# Antibody Fv design against a Thermomonosporaceae subtilisin inhibitor domain-containing protein

Target sequence: MRGLRSATTLAMVAAALSVTAAPAALADSGRLTLGIRWHDTGVTETVTLSCDPVGGTHPDAADACADLAKADGDITRIPPANAVCVAVYEPVTAYASGTWNGRSVYFSKVCTNDACADVATGGNVFHF

Starting Fv, numbered sequentially along each chain: VH: QVQLVQSGAEVKKPGSSVKVSCKASGYTFTRYYMHWVRQAPGQGLEWIGVIDPLKGRAAYNQKFKGRATITADKSTSTAYMELSSLRSEDTAVYYCARSPIGRSDYGGLFDVWGQGTLVTVSS VL: QIQLTQSPSSLSASVGDRVTITCSASSSVNYLYWYQQKPGKAPKAWIYKASNLVSGVPSRFSGSGSGTDYTLTISSLQPEDFATYYCQQKSSSSITFGGGTKVEIK

Computed backbone of the complex, before any changes:
């Protein structure tokens, strides 16, 4: 059994094994770590999110999972929220990593502030 | 029972400030934006601004920027709107109203409103 | 900022009449909402996304339109429909209301 070779240059402490294609019941499972990092202070807020079943530390986990399910785990496919974005320059990186339907998921977006990151990604996934 | 209950009527002098409260009950306070809207006597509705109660961030109608301050207290499920440097034209009924956060068909709808708070500015 | 112009500003009509209220935006909007307000009361959510009735709104009400031009129609006016109706739009950075249309029953 061959593991997947990562092209990422980041140093990691934990070793991992790749898994074969998941059964149909595991194909809808999502397990994400979501974070917002403020550039000016280095402060980071992180939550965990699991889907099918809904769980983790995310305060809006059910709505976040619903948005991810409609987008098949691809955060870039989630339409923007129809909400007011605060016009304050406090740059952040909104990021996600984990699995969806057995696929690795990665997301990273630099935004004007955390409210704009939230609006740009549908108002649920990064509302923490 | 979803409810928004506002503080009582106020009479203020020009140049002073007023702070109106809006206490939410019957829902998760941090899952809805809280808006403030005013209505001068015999006039239409004017949007003042909005707060995200989870994050504590507010946005304002440019007309009110610099005079209005919107805050929220998660521990009491209460939003506040403070308007400074009051003038006679600020006499109005002030409403709080919620809208859903996130993607929904209702995503800009003010689905629940407070009862309104009359603020009278007179010398 | 997008301006909403409602027409007419007021109207009087008889019970049973068909009433149409218009809301014109200064530029295209994605979503338009309608609110009913009775004297001395807070506004109530009435129509969302131009044409969808809020739960509990009578079926004699309808909404239509897209882009810049929107309407609210009451197919057979009833005495309880005496109110002022406001349209509302939202954008990514602002929310605006129309000036209102007052409906009076003769």
């Amino acid at each position: 059994m061959r593991g997947l070779r990562s092209a990422t240059t980041l140093a990691m402490v934990a070793a991992a094994l790749s898994v074969t294609a998941a059964p149909a019941a595991l194909a809808d499972s999502g397990r994400l770590t979501l974070g917002i990092r403020w550039h000016d202070t280095g402060v980071t807020e992180t939550v965990t999110l699991s889907c099918d079943p809904v769980g983790g530390t995310h305060p809006d986990a059910a709505d976040a999972c619903a948005d991810l399910a409609k987008a098949d785990g691809d955060i870039t496919r989630i339409p923007p929220a129809n909400a007011v974005c605060v016009a304050v320059y406090e740059p952040v990186t909104a990021y996600a990593s984990g699995t969806w339907n057995g696929r690795s998921v990665y997301f990273s977006k630099v935004c004007t502030n955390d409210a704009c990151a939230d609006v740009a990604t549908g108002g649920n996934v990064f509302h923490f | 029972q979803v409810q928004l209950v506002q503080s009582g009527a106020e009479v203020k002098k020009p140049g002073s400030s007023v702070k109106v409260s809006c206490k939410a009950s019957g829902y998760t306070f941090t899952r809805y934006y809280m808006h403030w809207v005013r209505q001068a006597p015999g006039q239409g509705l004017e949007w003042i601004g909005v707060i995200d109660p989870l994050k504590g961030r507010a946005a304002y109608n440019q007309k009110f920027k610099g005079r209005a301050t919107i805050t929220a207290d998660k521990s009491t499920s209460t939003a506040y709107m403070e308007l400074s440097s009051l003038r006679s034209e600020d006499t109005a009924v002030y409403y709080c109203a919620r809208s859903p956060i996130g993607r929904s068909d209702y995503g800009g709808l003010f689905d629940v409103w407070g009862q309104g708070t009359l603020v009278t500015v007179s010398s | 900022q997008i301006q909403l112009t409602q027409s007419p500003s007021s109207l009087s009509a008889s019970v049973g009449d068909r009433v149409t209220i218009t809301c014109s935006a200064s530029s295209s909007v994605n979503y338009l909402y309608w609110y009913q307000q009775k004297p001395g009361k807070a506004p109530k959510a009435w129509i969302y996304k131009a044409s969808n009735l809020v739960s509990g709104v009578p079926s004699r009400f309808s909404g239509s339109g897209s882009g810049t031009d929107y309407t609210l129609t009451i197919s057979s006016l009833q005495p309880e429909d005496f109110a002022t109706y406001y349209c509302q739009q939202k954008s990514s950075s602002s929310i605006t209301f129309g000036g209102g249309t007052k409906v009076e029953i003769k």

All structures and outcomes here are computed predictions, with no binding measurements behind them.

## CDR-H2, CDR-H3 and CDR-L3

Candidate 1 mutates heavy-chain aspartate 52 to valine and arginine 57 to tyrosine, and the predicted effect on binding is unfavorable. Both mutations remove a charge from CDR-H2. Neither this candidate nor the starting Fv can be placed reliably on the target, so contacts offer no explanation. The starting Fv remains the template, the best design so far on which each candidate is built.

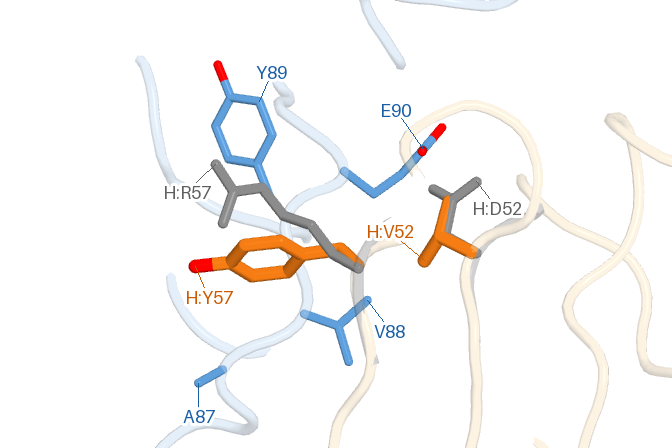
Heavy-chain aspartate 52 to valine and arginine 57 to tyrosine, with the old binder overlaid on the new pose, old side chains gray, new ones orange and target Ala87 to Glu90 blue. Only one of the repeated predictions is pictured each time, with dashes for its possible hydrogen bonds; the text counts only contacts that most of the models share.

Candidate 2 changes heavy-chain aspartate 52 to glutamate and light-chain lysine 90 to arginine. Judged against the template, its predicted hold on the target is looser. These CDR-H2 and CDR-L3 side chains grow while keeping their charges, and the binding mode stays uncertain. Neither mutation is kept.

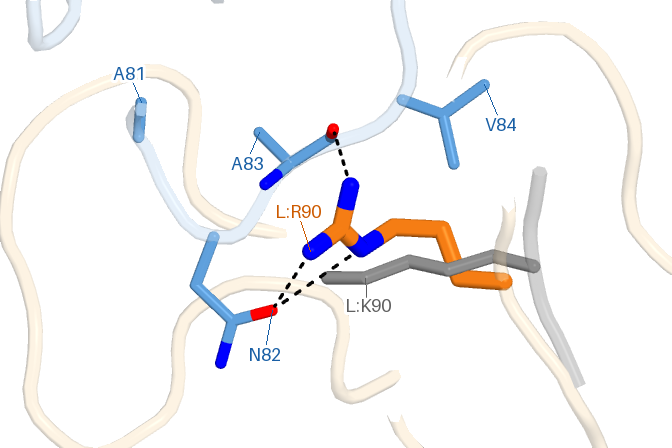
Light-chain lysine 90 to arginine near target Ala81 to Val84, with the old binder overlaid on the new pose.

Candidate 3 mutates heavy-chain leucine 54 to isoleucine, and predicted binding moves downward. Only the branching of a hydrophobic CDR-H2 side chain changes, and without a dependable complex the cause is unclear. Leucine stays.

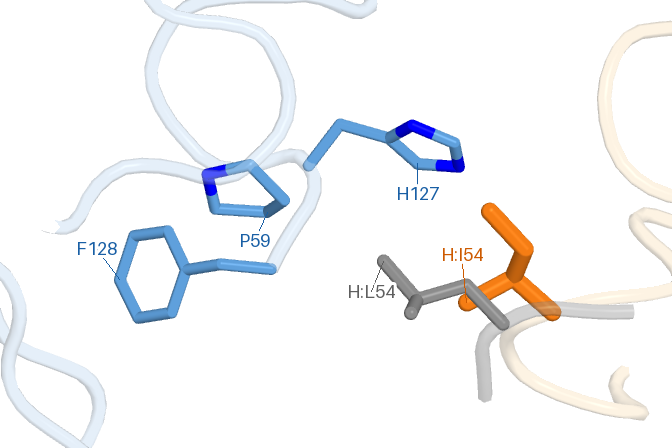
Heavy-chain leucine 54 to isoleucine, with target Pro59, His127 and Phe128.

Candidate 4 pairs heavy-chain leucine 54 to valine with light-chain serine 92 to asparagine, and the computed call on binding is unfavorable. A shorter hydrophobe in CDR-H2 and an amide in CDR-L3 leave the Fv's position unresolved. Both are dropped.

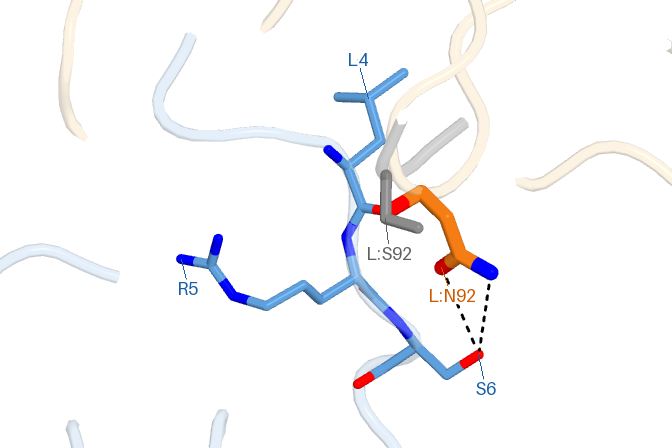
Light-chain serine 92 to asparagine near target Leu4, Arg5 and Ser6, with the old binder overlaid on the new pose.

Candidate 5 changes heavy-chain isoleucine 101 to arginine and glycine 102 to glutamate, and its modelled hold is looser than the template's. CDR-H3 trades a hydrophobe and a flexible residue for opposite charges, with no trustworthy contacts to interpret. The template stands.

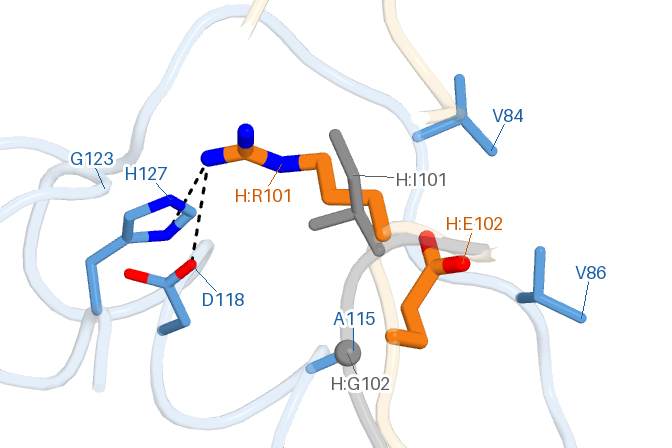
Heavy-chain isoleucine 101 to arginine and glycine 102 to glutamate near target Val84, Asp118 and His127, with the old binder overlaid on the new pose.

Candidate 6 mutates heavy-chain lysine 55 to arginine and serine 99 to glutamate, and predicted binding moves sharply upward. The Fv now settles into a defined position. In CDR-H2, Arg55 forms salt bridges with target Asp114 and Asp118 and rests against target Phe128, while Glu99 in CDR-H3 only grazes target Ala83. Arginine's flat, charged end suits a site that mixes carboxylates with an aromatic ring, which may explain the gain, although neither mutation is tested alone. Both enter the template.

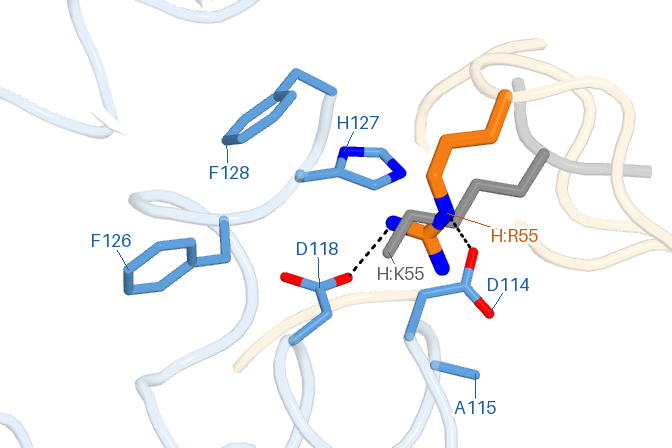
Heavy-chain lysine 55 to arginine, with target Asp114, Asp118 and Phe128.

Candidate 7 changes heavy-chain arginine 55 to methionine and arginine 57 to asparagine, and the prediction is strongly unfavorable. In the template, Arg57 lies against target Trp38 and forms salt bridges with target Glu90 and Asp114, alongside those of Arg55. With both residues neutral, the Fv no longer has a reliable placement. This acidic patch probably needs positive partners, though the loss cannot be divided between the positions. Both arginines stay.

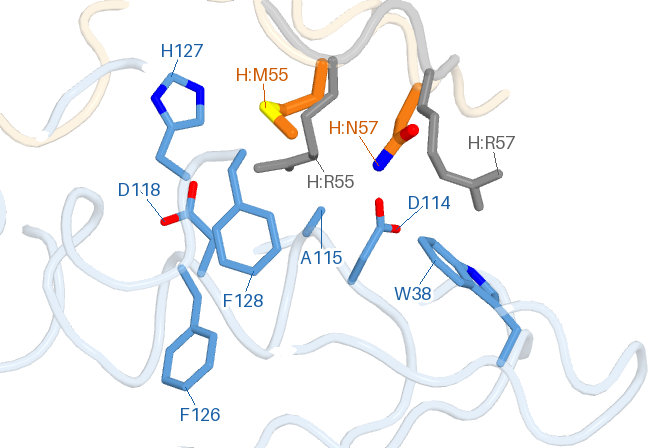
Heavy-chain arginine 55 to methionine and arginine 57 to asparagine, overlaid on the earlier pose near target Trp38, Asp114, Asp118 and Phe128.

Candidate 8 mutates heavy-chain glycine 107 to lysine and light-chain serine 92 to lysine. Its predicted hold is far looser than the template's. Beforehand, Gly107 in CDR-H3 brushes target Asn82 and Ala83, and Ser92 shares a backbone hydrogen bond with target Ala87. Afterward, the binding mode is uncertain. Long, charged side chains may fit poorly against this uncharged target loop, but either lysine could be responsible. Neither is kept.

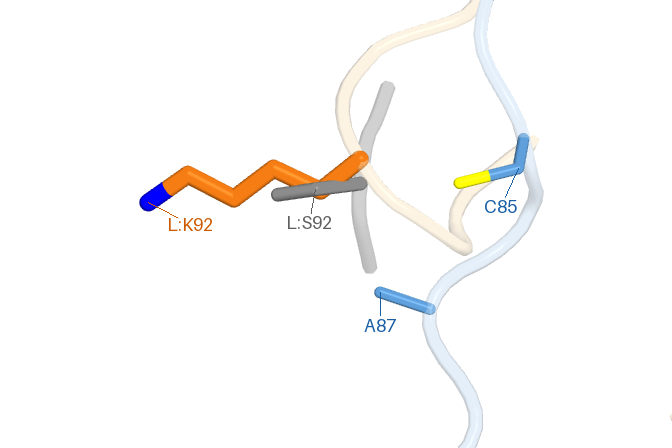
Light-chain serine 92 to lysine, overlaid on the earlier pose near target Cys85 and Ala87.

## The target's acidic patches and its Pro79 to Glu90 loop

Candidate 9 changes heavy-chain arginine 31 to lysine, and the direction of predicted binding is upward. In CDR-H1, Arg31 makes a salt bridge with target Asp60 and a hydrogen bond to target Asn124. Lysine gives up that hydrogen bond and pairs with both Asp60 and Asp63 of the target. The added charge pairing appears to be worth the exchange in this setting, and Lys31 joins the template.

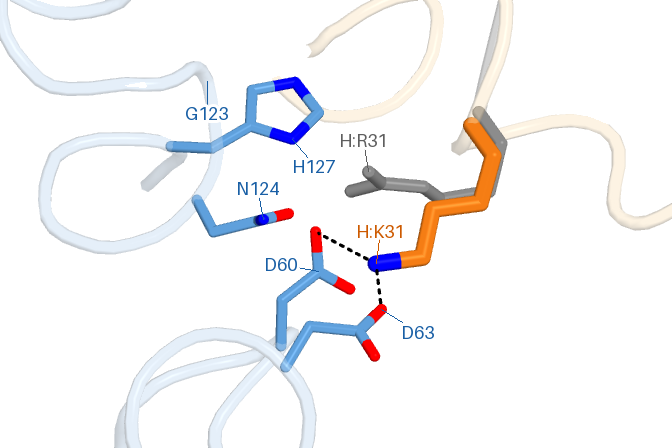
Heavy-chain arginine 31 to lysine, with target Asp60, Asp63 and Asn124.

Candidate 10 combines heavy-chain alanine 59 to arginine with heavy-chain glycine 108 to glutamate, and the computed call is strongly unfavorable. Ala59 in CDR-H2 sits against target Val86. Arginine instead reaches target Val88 and Asn113 and forms salt bridges with target Glu90 and Asp114. In CDR-H3, Glu108 presses on target Asn82, which glycine only skims.

Elsewhere, heavy-chain Arg57 loses its packing against target Asp114, heavy-chain Gly102 its backbone hydrogen bond with target Asn82, and heavy-chain Arg103 its contact with target Pro80. The new arginine may compete for acids that Arg57 already serves, and the glutamate may displace CDR-H3. Both mutations are discarded.

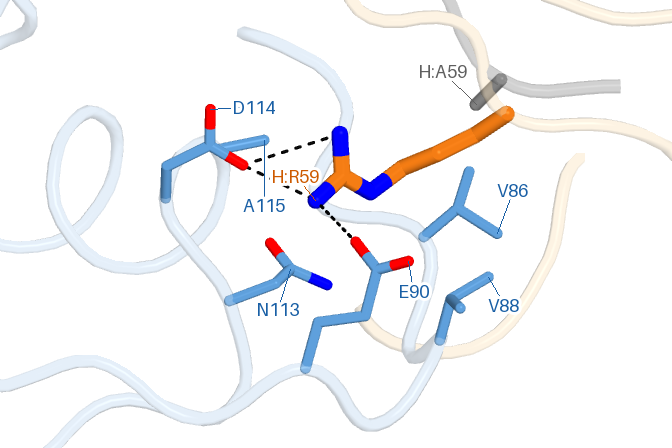
Heavy-chain alanine 59 to arginine, with target Val86, Val88, Glu90, Asn113 and Asp114.

Candidate 11 mutates heavy-chain lysine 31 to arginine and tyrosine 33 to leucine. Against the template, its modelled hold is looser. Arg31 recovers the hydrogen bond to target Asn124 but lacks the salt bridge with target Asp63. Leu33, also in CDR-H1, contacts target Val84 where tyrosine contacts Ala83. Nearby, heavy-chain Thr30 gains a hydrogen bond to target His127 while heavy-chain Asp52 loses its own, and heavy-chain Trp47 leaves target Val86. Undoing candidate 9 could account for the decline, so leucine's part is unclear. The template is unchanged.

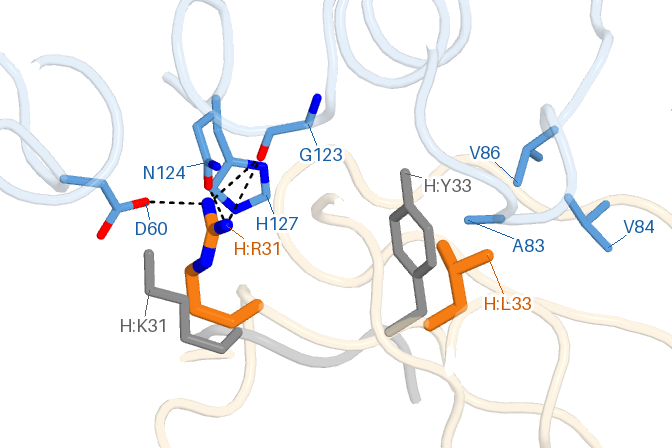
Heavy-chain lysine 31 to arginine and tyrosine 33 to leucine, with target Asp60, Ala83, Val84 and Asn124.

Candidate 12 changes heavy-chain glutamate 99 to glutamine and light-chain lysine 90 to alanine, and predicted binding goes down. Glu99 rests against target Ala83 in the current template, whereas glutamine hardly reaches it. Lys90 contacts target Val84, but the alanine finds no consistent partner here. Heavy-chain Gly102 and Arg103 again lose their contacts with target Asn82 and Pro80, suggesting a less well seated CDR-H3. The pair is not carried forward.

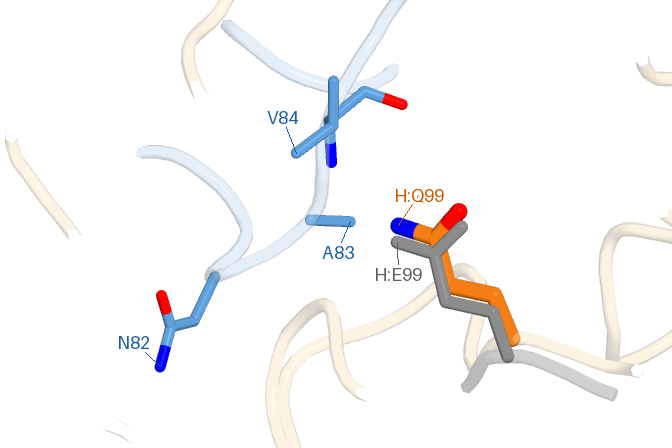
Heavy-chain glutamate 99 to glutamine, with target Asn82, Ala83 and Val84.

## Around target Asp118 and Val84

Candidate 13 mutates heavy-chain aspartate 52 to tyrosine, and the predicted effect is unfavorable. Asp52 hydrogen bonds to target His127 but sits near the like charge of target Asp118. Tyrosine removes that repulsion, hydrogen bonds to Asp118 and lies along the target helix at Asp114 and Ala115. However, heavy-chain Arg55 loses its salt bridge with Asp118, and heavy-chain Trp47 and Leu54 come away from target Val86 and Pro59. Making room for the ring seems to cost more than it returns here, so aspartate stays.

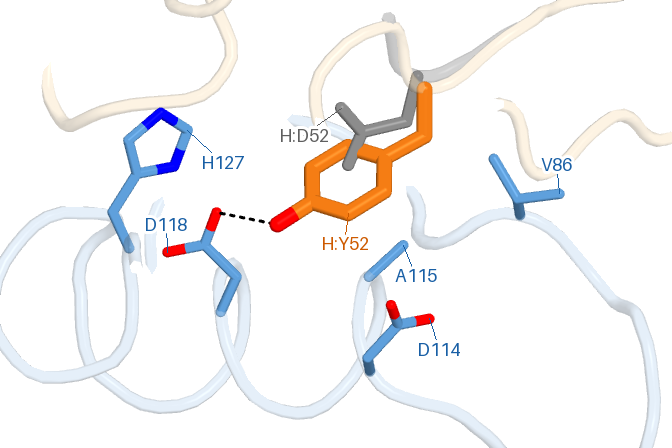
Heavy-chain aspartate 52 to tyrosine near target Asp114, Ala115, Asp118 and His127, with the old binder overlaid on the new pose.

Candidate 14 changes only light-chain lysine 90 to alanine, and its predicted hold is firmer than the template's. Both residues touch target Val84, so the contacts alone do not explain the gain. Plausibly, alanine meets this hydrophobic side chain without bringing a charge beside it. The result also points to heavy-chain Gln99 as the liability in candidate 12. Ala90 enters the template.

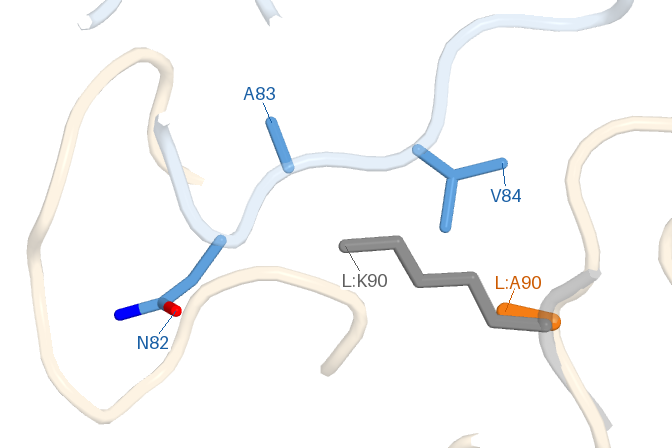
Light-chain lysine 90 to alanine, with target Asn82, Ala83 and Val84.

Candidate 15 makes the heavy-chain aspartate 52 to tyrosine mutation on this updated template, and predicted binding moves steeply downward. Tyrosine again replaces the contact with target His127 with helix packing and a hydrogen bond to target Asp118. Neighboring heavy-chain Tyr33 now touches target Val119. Heavy-chain Arg55 gains target Trp38 but loses both its Asp118 salt bridge and its packing against target Phe128, while heavy-chain Leu54 leaves target Pro59. These shifts suggest that the ring disturbs its neighbors, and it is not kept.

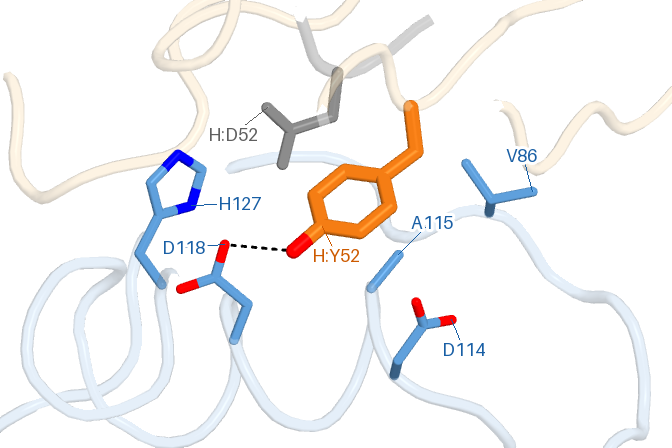
Heavy-chain aspartate 52 to tyrosine, with target Val86, Asp114, Ala115, Asp118 and His127.

Candidate 16 mutates heavy-chain tyrosine 33 to phenylalanine and aspartate 52 to tyrosine, and the computed call is favorable. Phe33 keeps the contact with target Ala83 and adds target Ala115 and Val119. Tyr52 meets the helix as before. Heavy-chain Arg55 still gives up its Asp118 salt bridge, but touches target Trp38 and hydrogen bonds to the backbone of target Phe128.

This candidate differs from candidate 15 only by the hydroxyl at heavy-chain position 33, so removing it is what turns the result around. A likely reason is that phenylalanine fits the hydrophobic patch while leaving room for Tyr52. Phe33 is not tested with Asp52, so its value alone is unknown. Both mutations join the template.

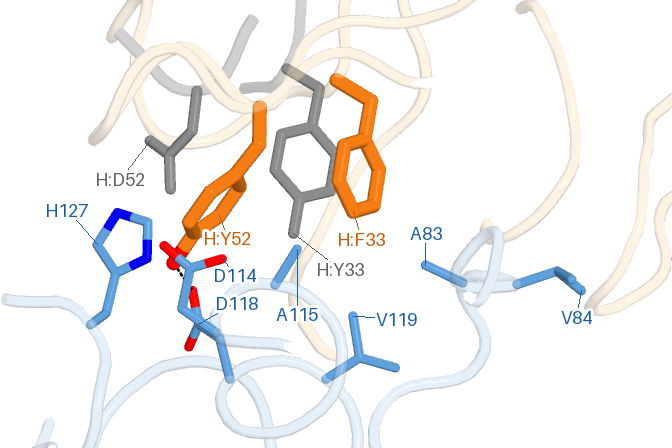
Heavy-chain tyrosine 33 to phenylalanine and aspartate 52 to tyrosine, with target Ala83, Ala115, Asp118 and Val119.

## Around target Asp60 and Ala87

Candidate 17 changes heavy-chain lysine 31 to arginine and light-chain serine 92 to asparagine. Its predicted hold is neither clearly firmer nor looser than the template's. This time Arg31 keeps the salt bridges with target Asp60 and Asp63 and also hydrogen bonds to target Asn124. Reaching Asp63 may therefore matter more than which basic residue does it. Asn92 preserves the backbone hydrogen bond with target Ala87, which does not directly involve the side chain. The template is retained.

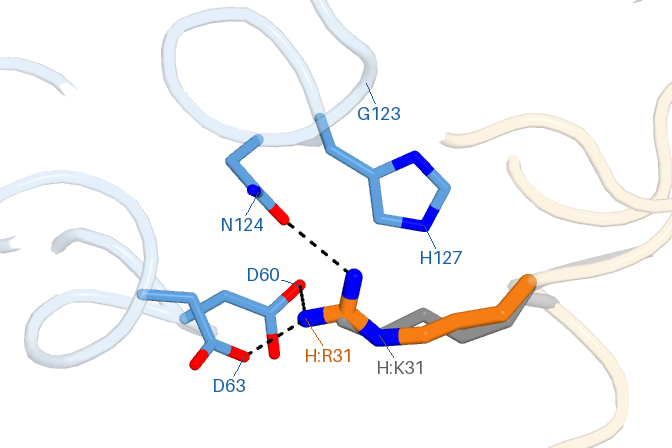
Heavy-chain lysine 31 to arginine, with target Asp60, Asp63 and Asn124.

## The whole interface

The best design is candidate 16, which has a confidently modelled interface and is predicted to bind far better than the starting Fv. Its new residues are heavy-chain Lys31, Phe33, Tyr52, Arg55 and Glu99, and light-chain Ala90.

Final sequence: VH: QVQLVQSGAEVKKPGSSVKVSCKASGYTFTKYFMHWVRQAPGQGLEWIGVIYPLRGRAAYNQKFKGRATITADKSTSTAYMELSSLRSEDTAVYYCAREPIGRSDYGGLFDVWGQGTLVTVSS VL: QIQLTQSPSSLSASVGDRVTITCSASSSVNYLYWYQQKPGKAPKAWIYKASNLVSGVPSRFSGSGSGTDYTLTISSLQPEDFATYYCQQASSSSITFGGGTKVEIK

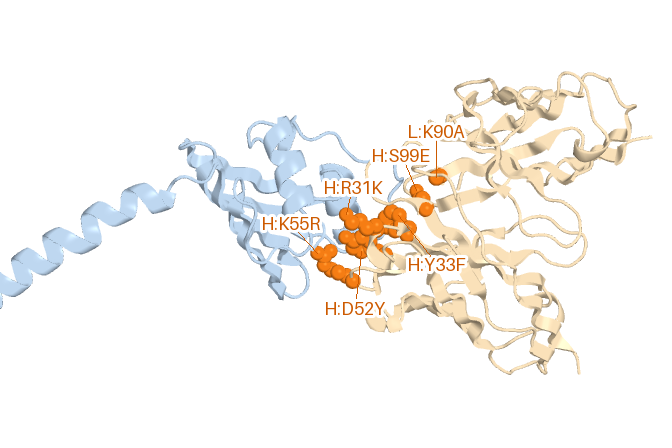
The final complex, with the target pale blue, the binder pale orange and side chains that differ from the start as orange spheres.

The predictions favor basic side chains facing the target's acids. Heavy-chain Lys31 pairs with target Asp60 and Asp63, heavy-chain Arg55 and Arg57 cover target Asp114 and Glu90 between them, and heavy-chain Arg103, never varied, pairs with target Asp67.

Against the target helix from Asp114 to Val119, they favor heavy-chain Phe33 and Tyr52 together, with heavy-chain Leu54 nearby on target His127 and Phe128. Along the target loop from Ala83 to Ala87, they mostly favor compact residues: light-chain Ala90 on Val84, heavy-chain Ala59 beside framework Trp47 on Val86, and light-chain Ser92 in a backbone pairing with Ala87. Heavy-chain Glu99, which hydrogen bonds to the backbone of target Val84, appears preferable to glutamine.

The predictions disfavor neutralizing heavy-chain Arg55 and Arg57 together, placing heavy-chain Tyr52 beside Tyr33, and the tested pairs that put long, charged side chains at small positions facing the target loop. New salt bridges or a larger contact surface are not enough by themselves, and each has to be weighed against what the neighboring residues lose.